Mutations in a minibinder against an Acetanaerobacterium elongatum phosphatase

This site on the protein-tyrosine phosphatase of Acetanaerobacterium elongatum mixes nonpolar side chains with acidic ones and with polar backbone groups. The chemical problem is to cover such a surface while replacing the hydrogen bonds it would otherwise make with water. All structures and binding effects described here are computed, not measured.

Target sequence: MDMKKILFVCTGNTCRSPMAQGLCQKYISENALVGQFGCASAGLDVKKGARISENALIVMNEIGVDMSSHRAKMVTAEMMQEADCVFTMSSTHKNMLEALFPKDANKIRVLGHPIFDPYGQNLEFYRFSRDSLKDKVYTAMDEFREDLARQKALEEEEQHKAELFGGIYGRYY

Starting minibinder, 76 residues: MSDEEEDRRAAEAWRRAERLAEANPSSEPARRIIRIMRLFDRALRRLAEQGMSDEEKRAARRRLYRIFEQMVREAQ

Predicted complex (target, then binder):
């Protein structure tokens, strides 16, 4: 059984999307979901290898999430194909990804109402952005898990029907 | 709209963004527009390298320029 893969996308992959990735990692740990979900982040216009912003690193450390090993990455077709769900920081990000990767459009979702870009702002604004992102990430993960549970229930119902109709009685239809 | 008309519209949108960024280059709107231009330059280069058909690439390029135009308007 393969792990479900969550991808967070913003522009530079140095502020919003690595913070969202870290919050998703925290969610996974807190809910005993290690091994079932994995998360990553990427950007649409990236300086390859850039570190997470200093203020983002600080505010994530305040809640026990260490993003010091994060290196900014451009979103790739492989990442889009492998992801089970892609969360974007804005509808603009979603629309751009849909244009670039139209076969993956059905898995792209906006992460709630706008996640303001904290770039260039003071530490207090980064804390506000972190807390807003946490609420959005946690809600989005709850919703995605509910969707997966609904899909599984429907698949089990269809399999049960197939077993009923495919067994002793299926030969007569 | 024909492919030629779409090409002219795209070129005009790009030139307009350049003029806006150059008018007051230290202003916040100009900085936002410069960031938008870099973002779309990267996206258009990525699109050109994709394994899509030429028709699919043209459709995606039209969508990208519509987004570009909107973002530049909002950045002012």
């Amino acid at each position: 059984m393969d792990m479900k893969k969550i991808l967070f996308v913003c522009t530079g992959n140095t502020c919003r999307s690595p913070m969202a990735q870290g919050l998703c990692q925290k969610y996974i740990s807190e809910n005993a979901l290690v091994g079932q979900f994995g998360c990553a982040s990427a950007g649409l216009d990236v300086k390859k290898g850039a570190r997470i912003s200093e203020n983002a690193l600080i505010v994530m450390n305040e809640i026990g999430v260490d993003m010091s090993s994060h290196r900014a990455k451009m979103v790739t077709a492989e990442m889009m194909q492998e992801a089970d769900c892609v969360f974007t920081m804005s509808s603009t990000h979603k629309n751009m990804l849909e244009a670039l990767f139209p076969k993956d459009a059905n898995k792209i979702r906006v992460l709630g109402h706008p996640i303001f870009d904290p770039y260039g702002q003071n530490l207090e604004f980064y804390r506000f952005s972190r807390d807003s992102l946490k609420d959005k990430v946690y809600t989005a993960m709850d919703e995605f898990r509910e969707d997966l549970a609904r899909q599984k229930a429907l698949e089990e119902e269809e399999q049960h029907k197939a077993e009923l109709f495919g067994g002793i009685y299926g030969r007569y239809y | 709209m024909s492919d030629e008309e779409e090409d002219r519209r795209a070129a005009e949108a790009w030139r307009r963004a350049e003029r806006l960024a150059e008018a007051n280059p230290s202003s916040e709107p100009a900085r936002r527009i410069i960031r938008i231009m870099r973002l779309f330059d990267r996206a258009l280069r990525r699109l050109a390298e994709q394994g899509m058909s030429d028709e699919e690439k043209r459709a995606a390029r039209r969508r990208l320029y519509r987004i570009f135009e909107q973002m530049v308007r909002e950045a002012q």

The starting binder meets the target through helix 2, helix 3 and the loop between them. Each design is compared with the baseline, the best design up to that point. All mutations are in the binder.

Design 1. L64V shortens a helix 3 leucine that rests against target Met96 and Ala99. The design is predicted to underperform the baseline by a wide margin. No reliable binding pose emerges, but valine's shorter reach and poorer fit to a helix are plausible causes.

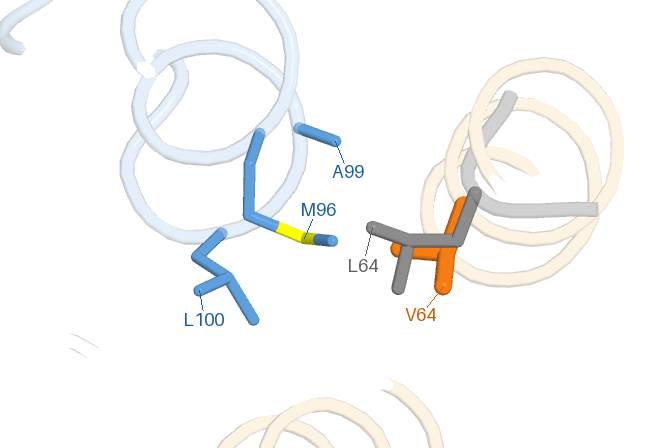
L64V near target Met96, Ala99 and Leu100, with the old side chain gray, the new one orange and target residues blue. Dashes in these pictures mark polar contacts in a single prediction; the text counts only contacts that most of the models share.

Design 2. R63H and I67V alter helix 3, where Arg63 contacts target Ala99 and forms a salt bridge with Glu98, and Ile67 lies against target Asn95 and Met96. This form is predicted to grip the target far less tightly. Its pose is uncertain, and although both side chains lose reach, neither can be singled out.

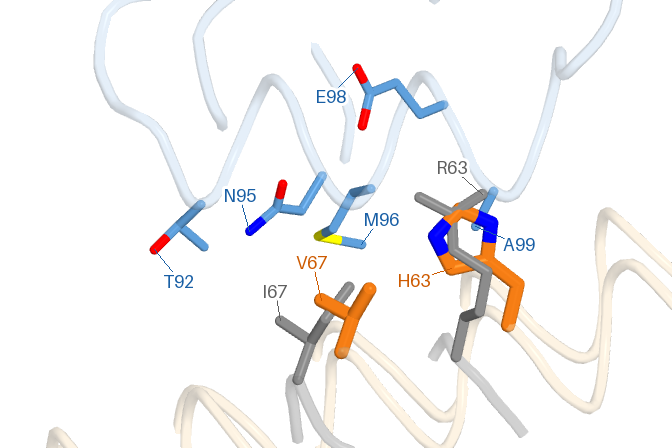
R63H and I67V near target Asn95, Met96, Glu98 and Ala99.

Design 3. L39Y replaces a helix 2 leucine touching target Leu44 and Met96, and A60Y replaces a helix 3 alanine that grazes target Ala99. Predicted affinity falls sharply. No dependable pose is found; either ring might be too bulky for the available space.

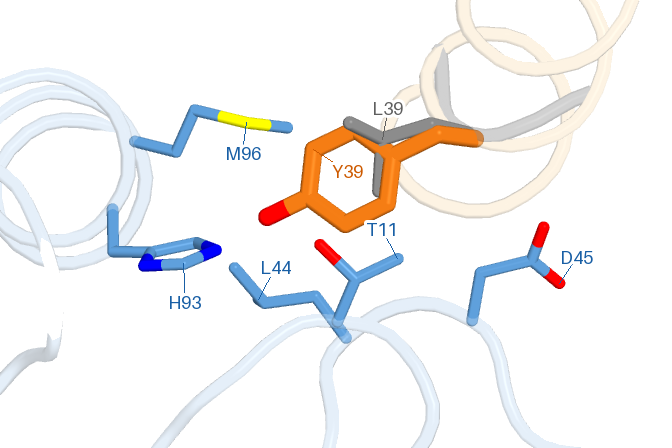
L39Y, laid onto the earlier design's pose, near target Leu44, Asp45 and Met96.

Design 4. I67T puts a small polar residue in place of the isoleucine contacting target Asn95 and Met96. Applied to the baseline, it is predicted to be about neutral and is not adopted. Thr67 keeps Asn95 and trades Met96 for Thr92, while binder Ala60 settles against target Ala99. These gains may offset the loss.

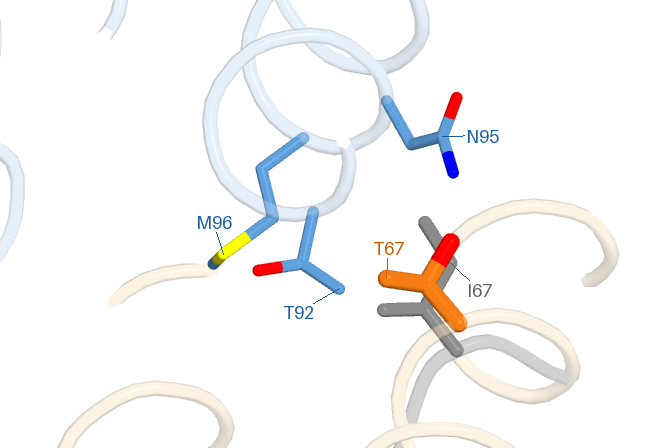
I67T near target Thr92, Asn95 and Met96.

Design 5. L39I moves the branch point of the side chain that meets target Leu44 and Met96. In this binder, it greatly reduces predicted binding. Ile39 keeps Met96 but exchanges Leu44 for the more polar Thr11 and Asp45, and binder Leu64 loses target Met96. Shape appears to matter here, since the two isomers are similarly nonpolar.

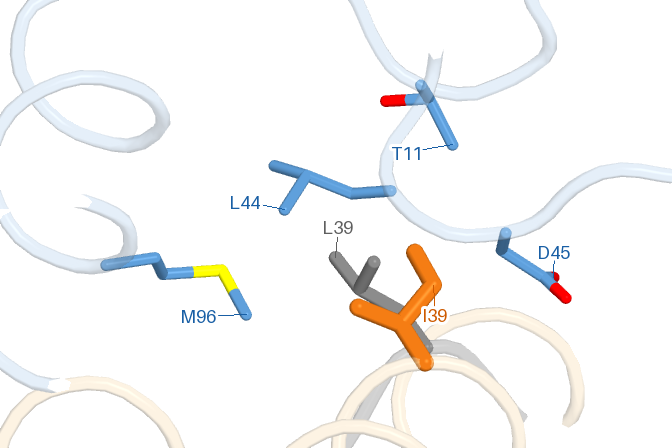
L39I near target Thr11, Leu44, Asp45 and Met96.

Design 6. R42S removes a helix 2 arginine that forms a salt bridge with target Asp45. The design is predicted to outperform the baseline and replaces it. Ser42 sits against Asp45 and hydrogen-bonds to the backbone of target Leu44, while binder Arg63 gains a hydrogen bond to the backbone of target Glu98. A short hydroxyl side chain may anchor this target loop better than a flexible charged one.

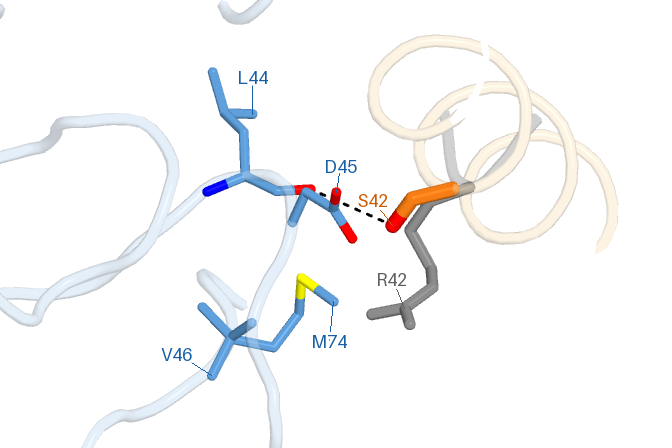
R42S near target Leu44, Asp45 and Met74.

Design 7. M52Y replaces the loop methionine resting on target Pro102. This form is predicted to grip about as tightly as the baseline, which is retained. Tyr52 keeps Pro102 and adds a hydrogen bond to the backbone of target Leu100, perhaps only replacing one made by water.

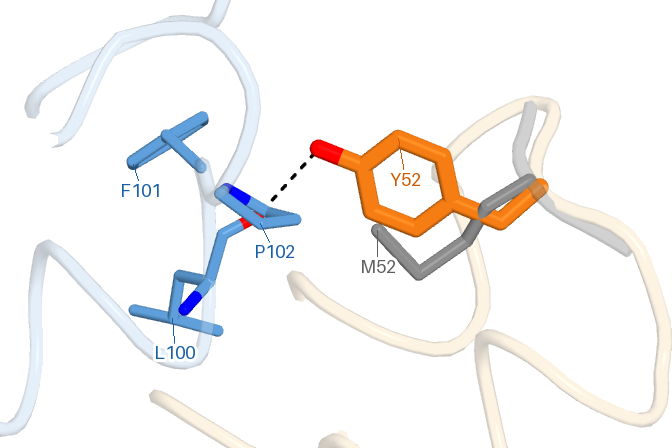
M52Y near target Leu100, Phe101 and Pro102.

Design 8. Q50L changes a loop glutamine that, in the current baseline, only brushes target Ala77, Leu100 and Phe101. Predicted affinity improves, and the mutation is carried forward. Leu50 fits against Leu100 and Phe101, probably burying nonpolar surface that the polar amide covered poorly.

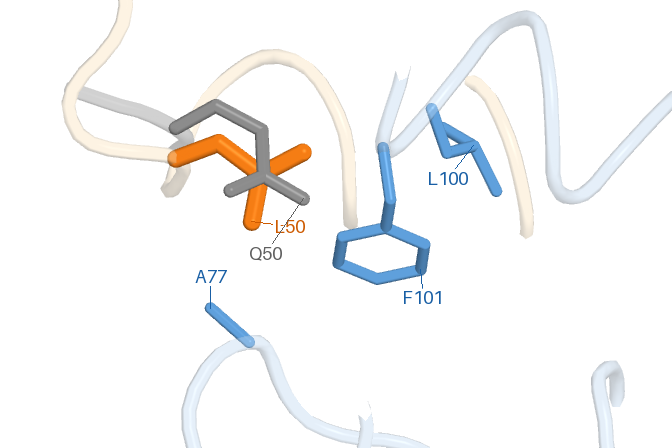
Q50L near target Ala77, Leu100 and Phe101.

Design 9. R63K alters the arginine that touches target Ala99 and holds Glu98 through both a salt bridge and a backbone hydrogen bond. On this baseline it is predicted to be roughly neutral and is not kept. Lys63 contacts only Ala99, which suggests that the links to Glu98 add little net stability.

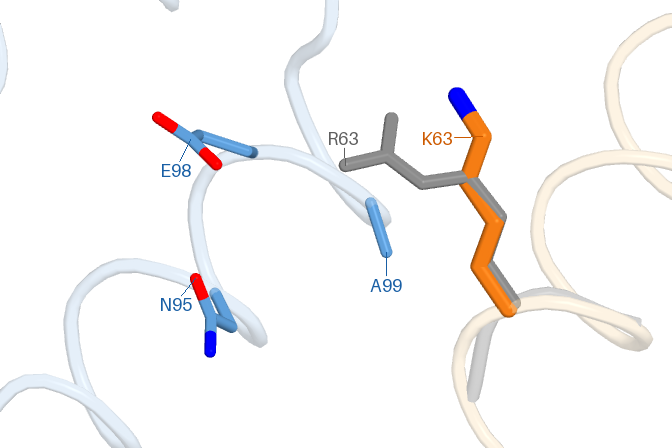
R63K near target Asn95, Glu98 and Ala99.

Design 10. R16E reverses a charge on helix 1 that has no consistent target contact, and R46L replaces a helix 2 arginine hydrogen-bonded to the backbone of target Val75. Together they boost predicted binding, and both enter the baseline. Leu46 nestles against target Met74 and Phe101, while Glu16 still makes no lasting contact. Added nonpolar packing is a plausible cause, but the accompanying charge changes may also contribute.

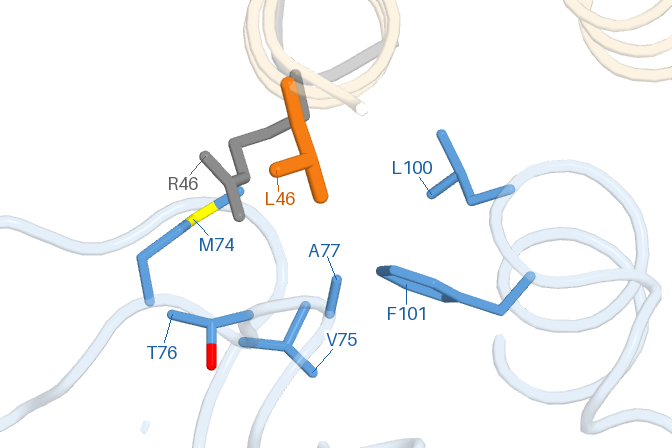
R46L near target Met74, Val75 and Phe101.

Design 11. S42L replaces the serine that touches target Asp45 and bonds to the Leu44 backbone, and M52Y again replaces the methionine on target Pro102. The design is predicted to underperform the baseline badly. Leu42 keeps only Asp45, and Tyr52 bonds to the target's Leu100 backbone but leaves Pro102. Binder Leu39, Leu46 and Leu50 each lose a nonpolar partner, although Arg63 gains contacts. Because M52Y was neutral on an earlier baseline, suspicion falls on S42L, which is not tested alone.

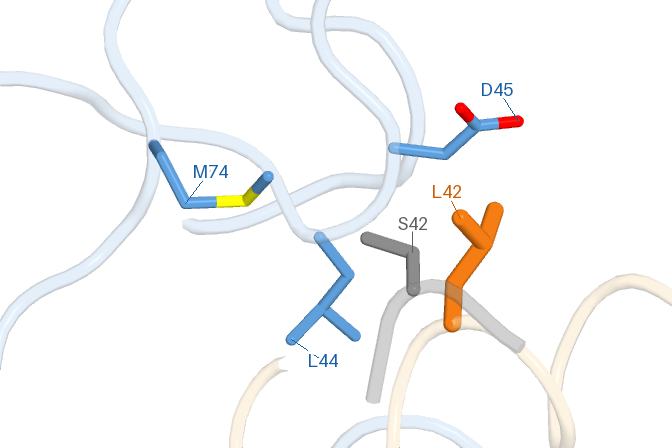
S42L near target Leu44, Asp45 and Met74.

Design 12. P29M replaces a helix 2 proline with no persistent target contact. This form is predicted to grip just about as tightly and is not adopted. Met29 also stays clear of the target, consistent with the unchanged result.

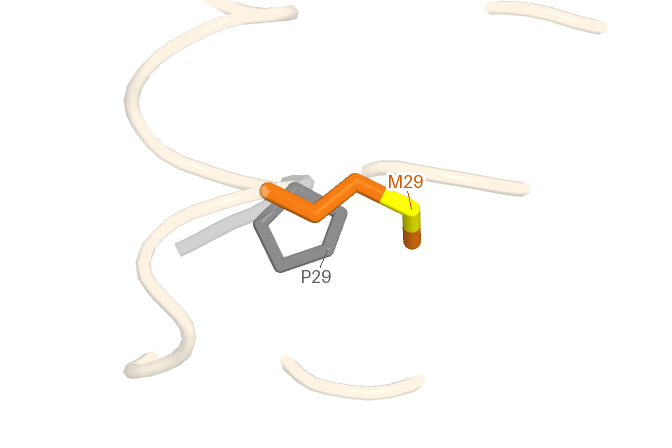
P29M, with no target residue close enough to be drawn.

Design 13. L47Q makes polar a helix 2 residue lying against target Leu100, and I67V trims the isoleucine on target Asn95 and Met96. Predicted affinity weakens greatly. Gln47 still touches Leu100, while Val67 keeps only Asn95. Both an amide against a nonpolar surface and the lost Met96 contact could be costly.

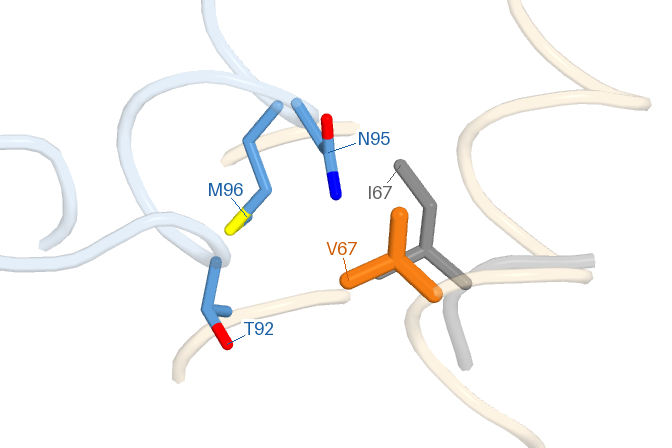
I67V from the double mutant, near target Thr92, Asn95 and Met96.

Design 14. I67V is now made alone, at the same contact with target Asn95 and Met96. Applied to the baseline, it is predicted to disfavor binding. Val67 again loses Met96, and binder Leu50, Met52 and Leu64 lose target Leu100, Pro102 and Met96, respectively, although Arg63 gains contacts. Unlike threonine on the starting binder, valine gains no Thr92 contact that might compensate. The larger drop in design 13 suggests that L47Q adds its own penalty.

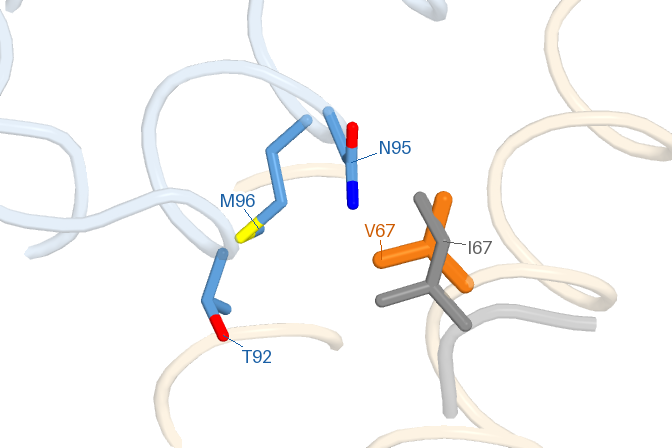
I67V near target Thr92, Asn95 and Met96.

Design 15. A60E adds a charge where alanine grazes target Ala99, and R63K replaces the arginine now touching target Glu98 and Ala99 and bonding to the Glu98 backbone. In this binder, the pair reduces predicted binding. Glu60 presses against Ala99 and Pro102, while Lys63 scarcely reaches Ala99. A carboxylate may be poorly suited to these nonpolar neighbors.

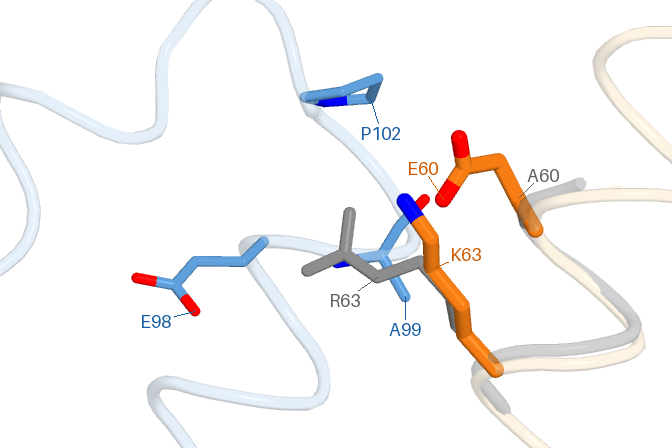
R63K and A60E near target Glu98, Ala99 and Pro102.

Design 16. R63K is made alone, replacing the same arginine at target Glu98 and Ala99. The design is predicted to perform like the baseline, which stands. Lys63 keeps Ala99 and gives up Glu98, as in design 9. The loss in design 15 therefore probably comes from A60E, alone or in combination with the lysine.

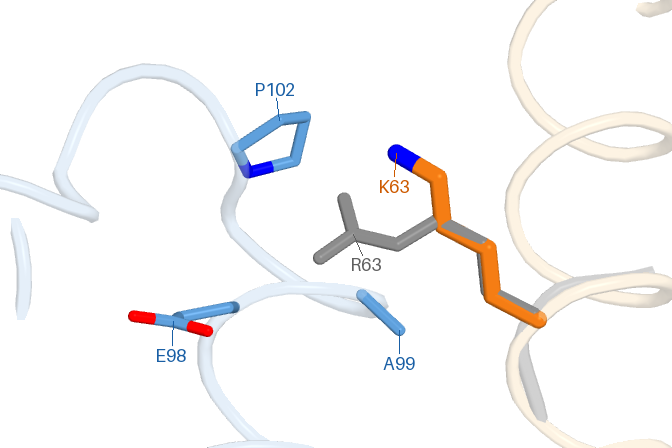
R63K near target Glu98, Ala99 and Pro102.

Design 17. F40W enlarges the helix 2 ring on target Met96, and L50F enlarges the loop leucine on target Leu100 and Phe101. This form is predicted to grip much less tightly. Phe50 retains both partners, but Trp40 has no stable target contact. Losing cover over Met96 may be responsible, although the mutations are not separated.

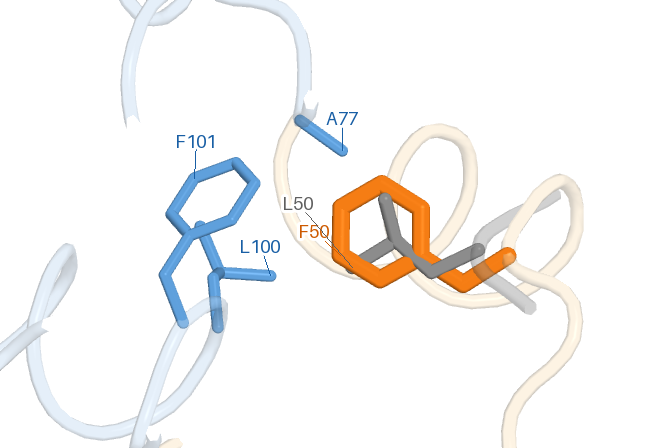
L50F near target Ala77, Leu100 and Phe101.

Design 18. L46W and M52W place tryptophans where Leu46 meets target Met74 and Phe101 and Met52 meets target Pro102. Predicted affinity drops steeply. No trustworthy pose is obtained, so crowding by either indole remains a conjecture.

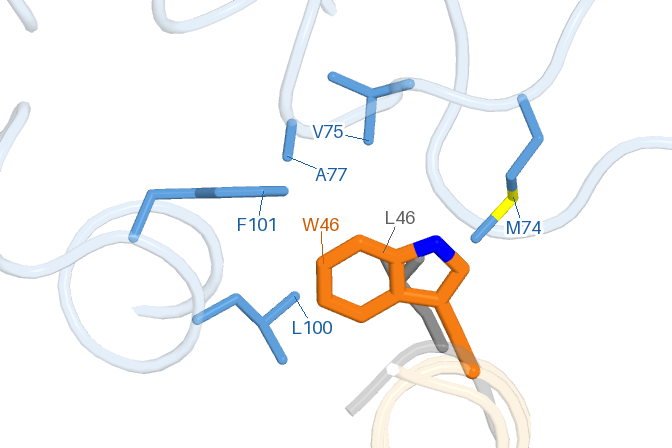
L46W near target Met74, Val75 and Phe101.

The best overall is design 10, which carries R16E, R42S, R46L and Q50L. It is predicted to bind far better than the starting binder, with a confidently modelled interface.

Final sequence: MSDEEEDRRAAEAWREAERLAEANPSSEPARRIIRIMRLFDSALRLLAELGMSDEEKRAARRRLYRIFEQMVREAQ

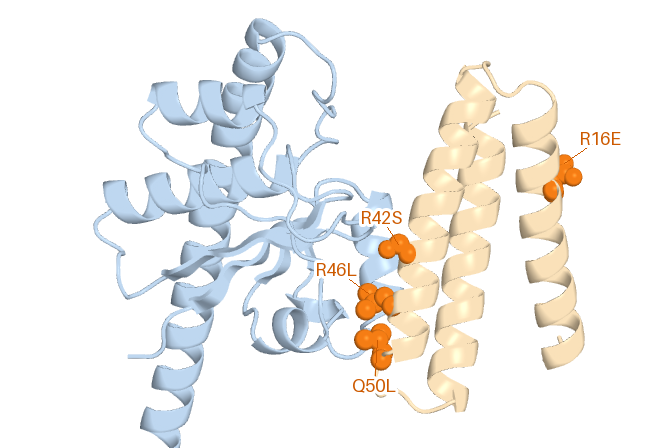
The final complex, with the target pale blue, the binder pale orange and side chains that differ from the start as orange spheres.

The predictions favor closely fitted nonpolar side chains over two target patches. Around target Met96, these are binder Leu39, Phe40, Leu64 and Ile67, with Met71 on nearby target Thr92. Across target Met74 and Leu100 to Pro102, they are binder Leu46, Leu47, Leu50 and Met52. At binder position 42, a small serine bonded to the target's Leu44 backbone is preferred to a salt bridge with Asp45. There is apparent latitude for lysine at 63 and methionine at 29 and, on earlier baselines, for tyrosine at 52 and threonine at 67.

The predictions disfavor isoleucine at 39, valine at 64 or 67 and, less directly, leucine at 42, glutamine at 47 and glutamate at 60. Every design adding two aromatic substitutions at once also fares much worse, so side-chain shape appears to count for more than bulk on this target.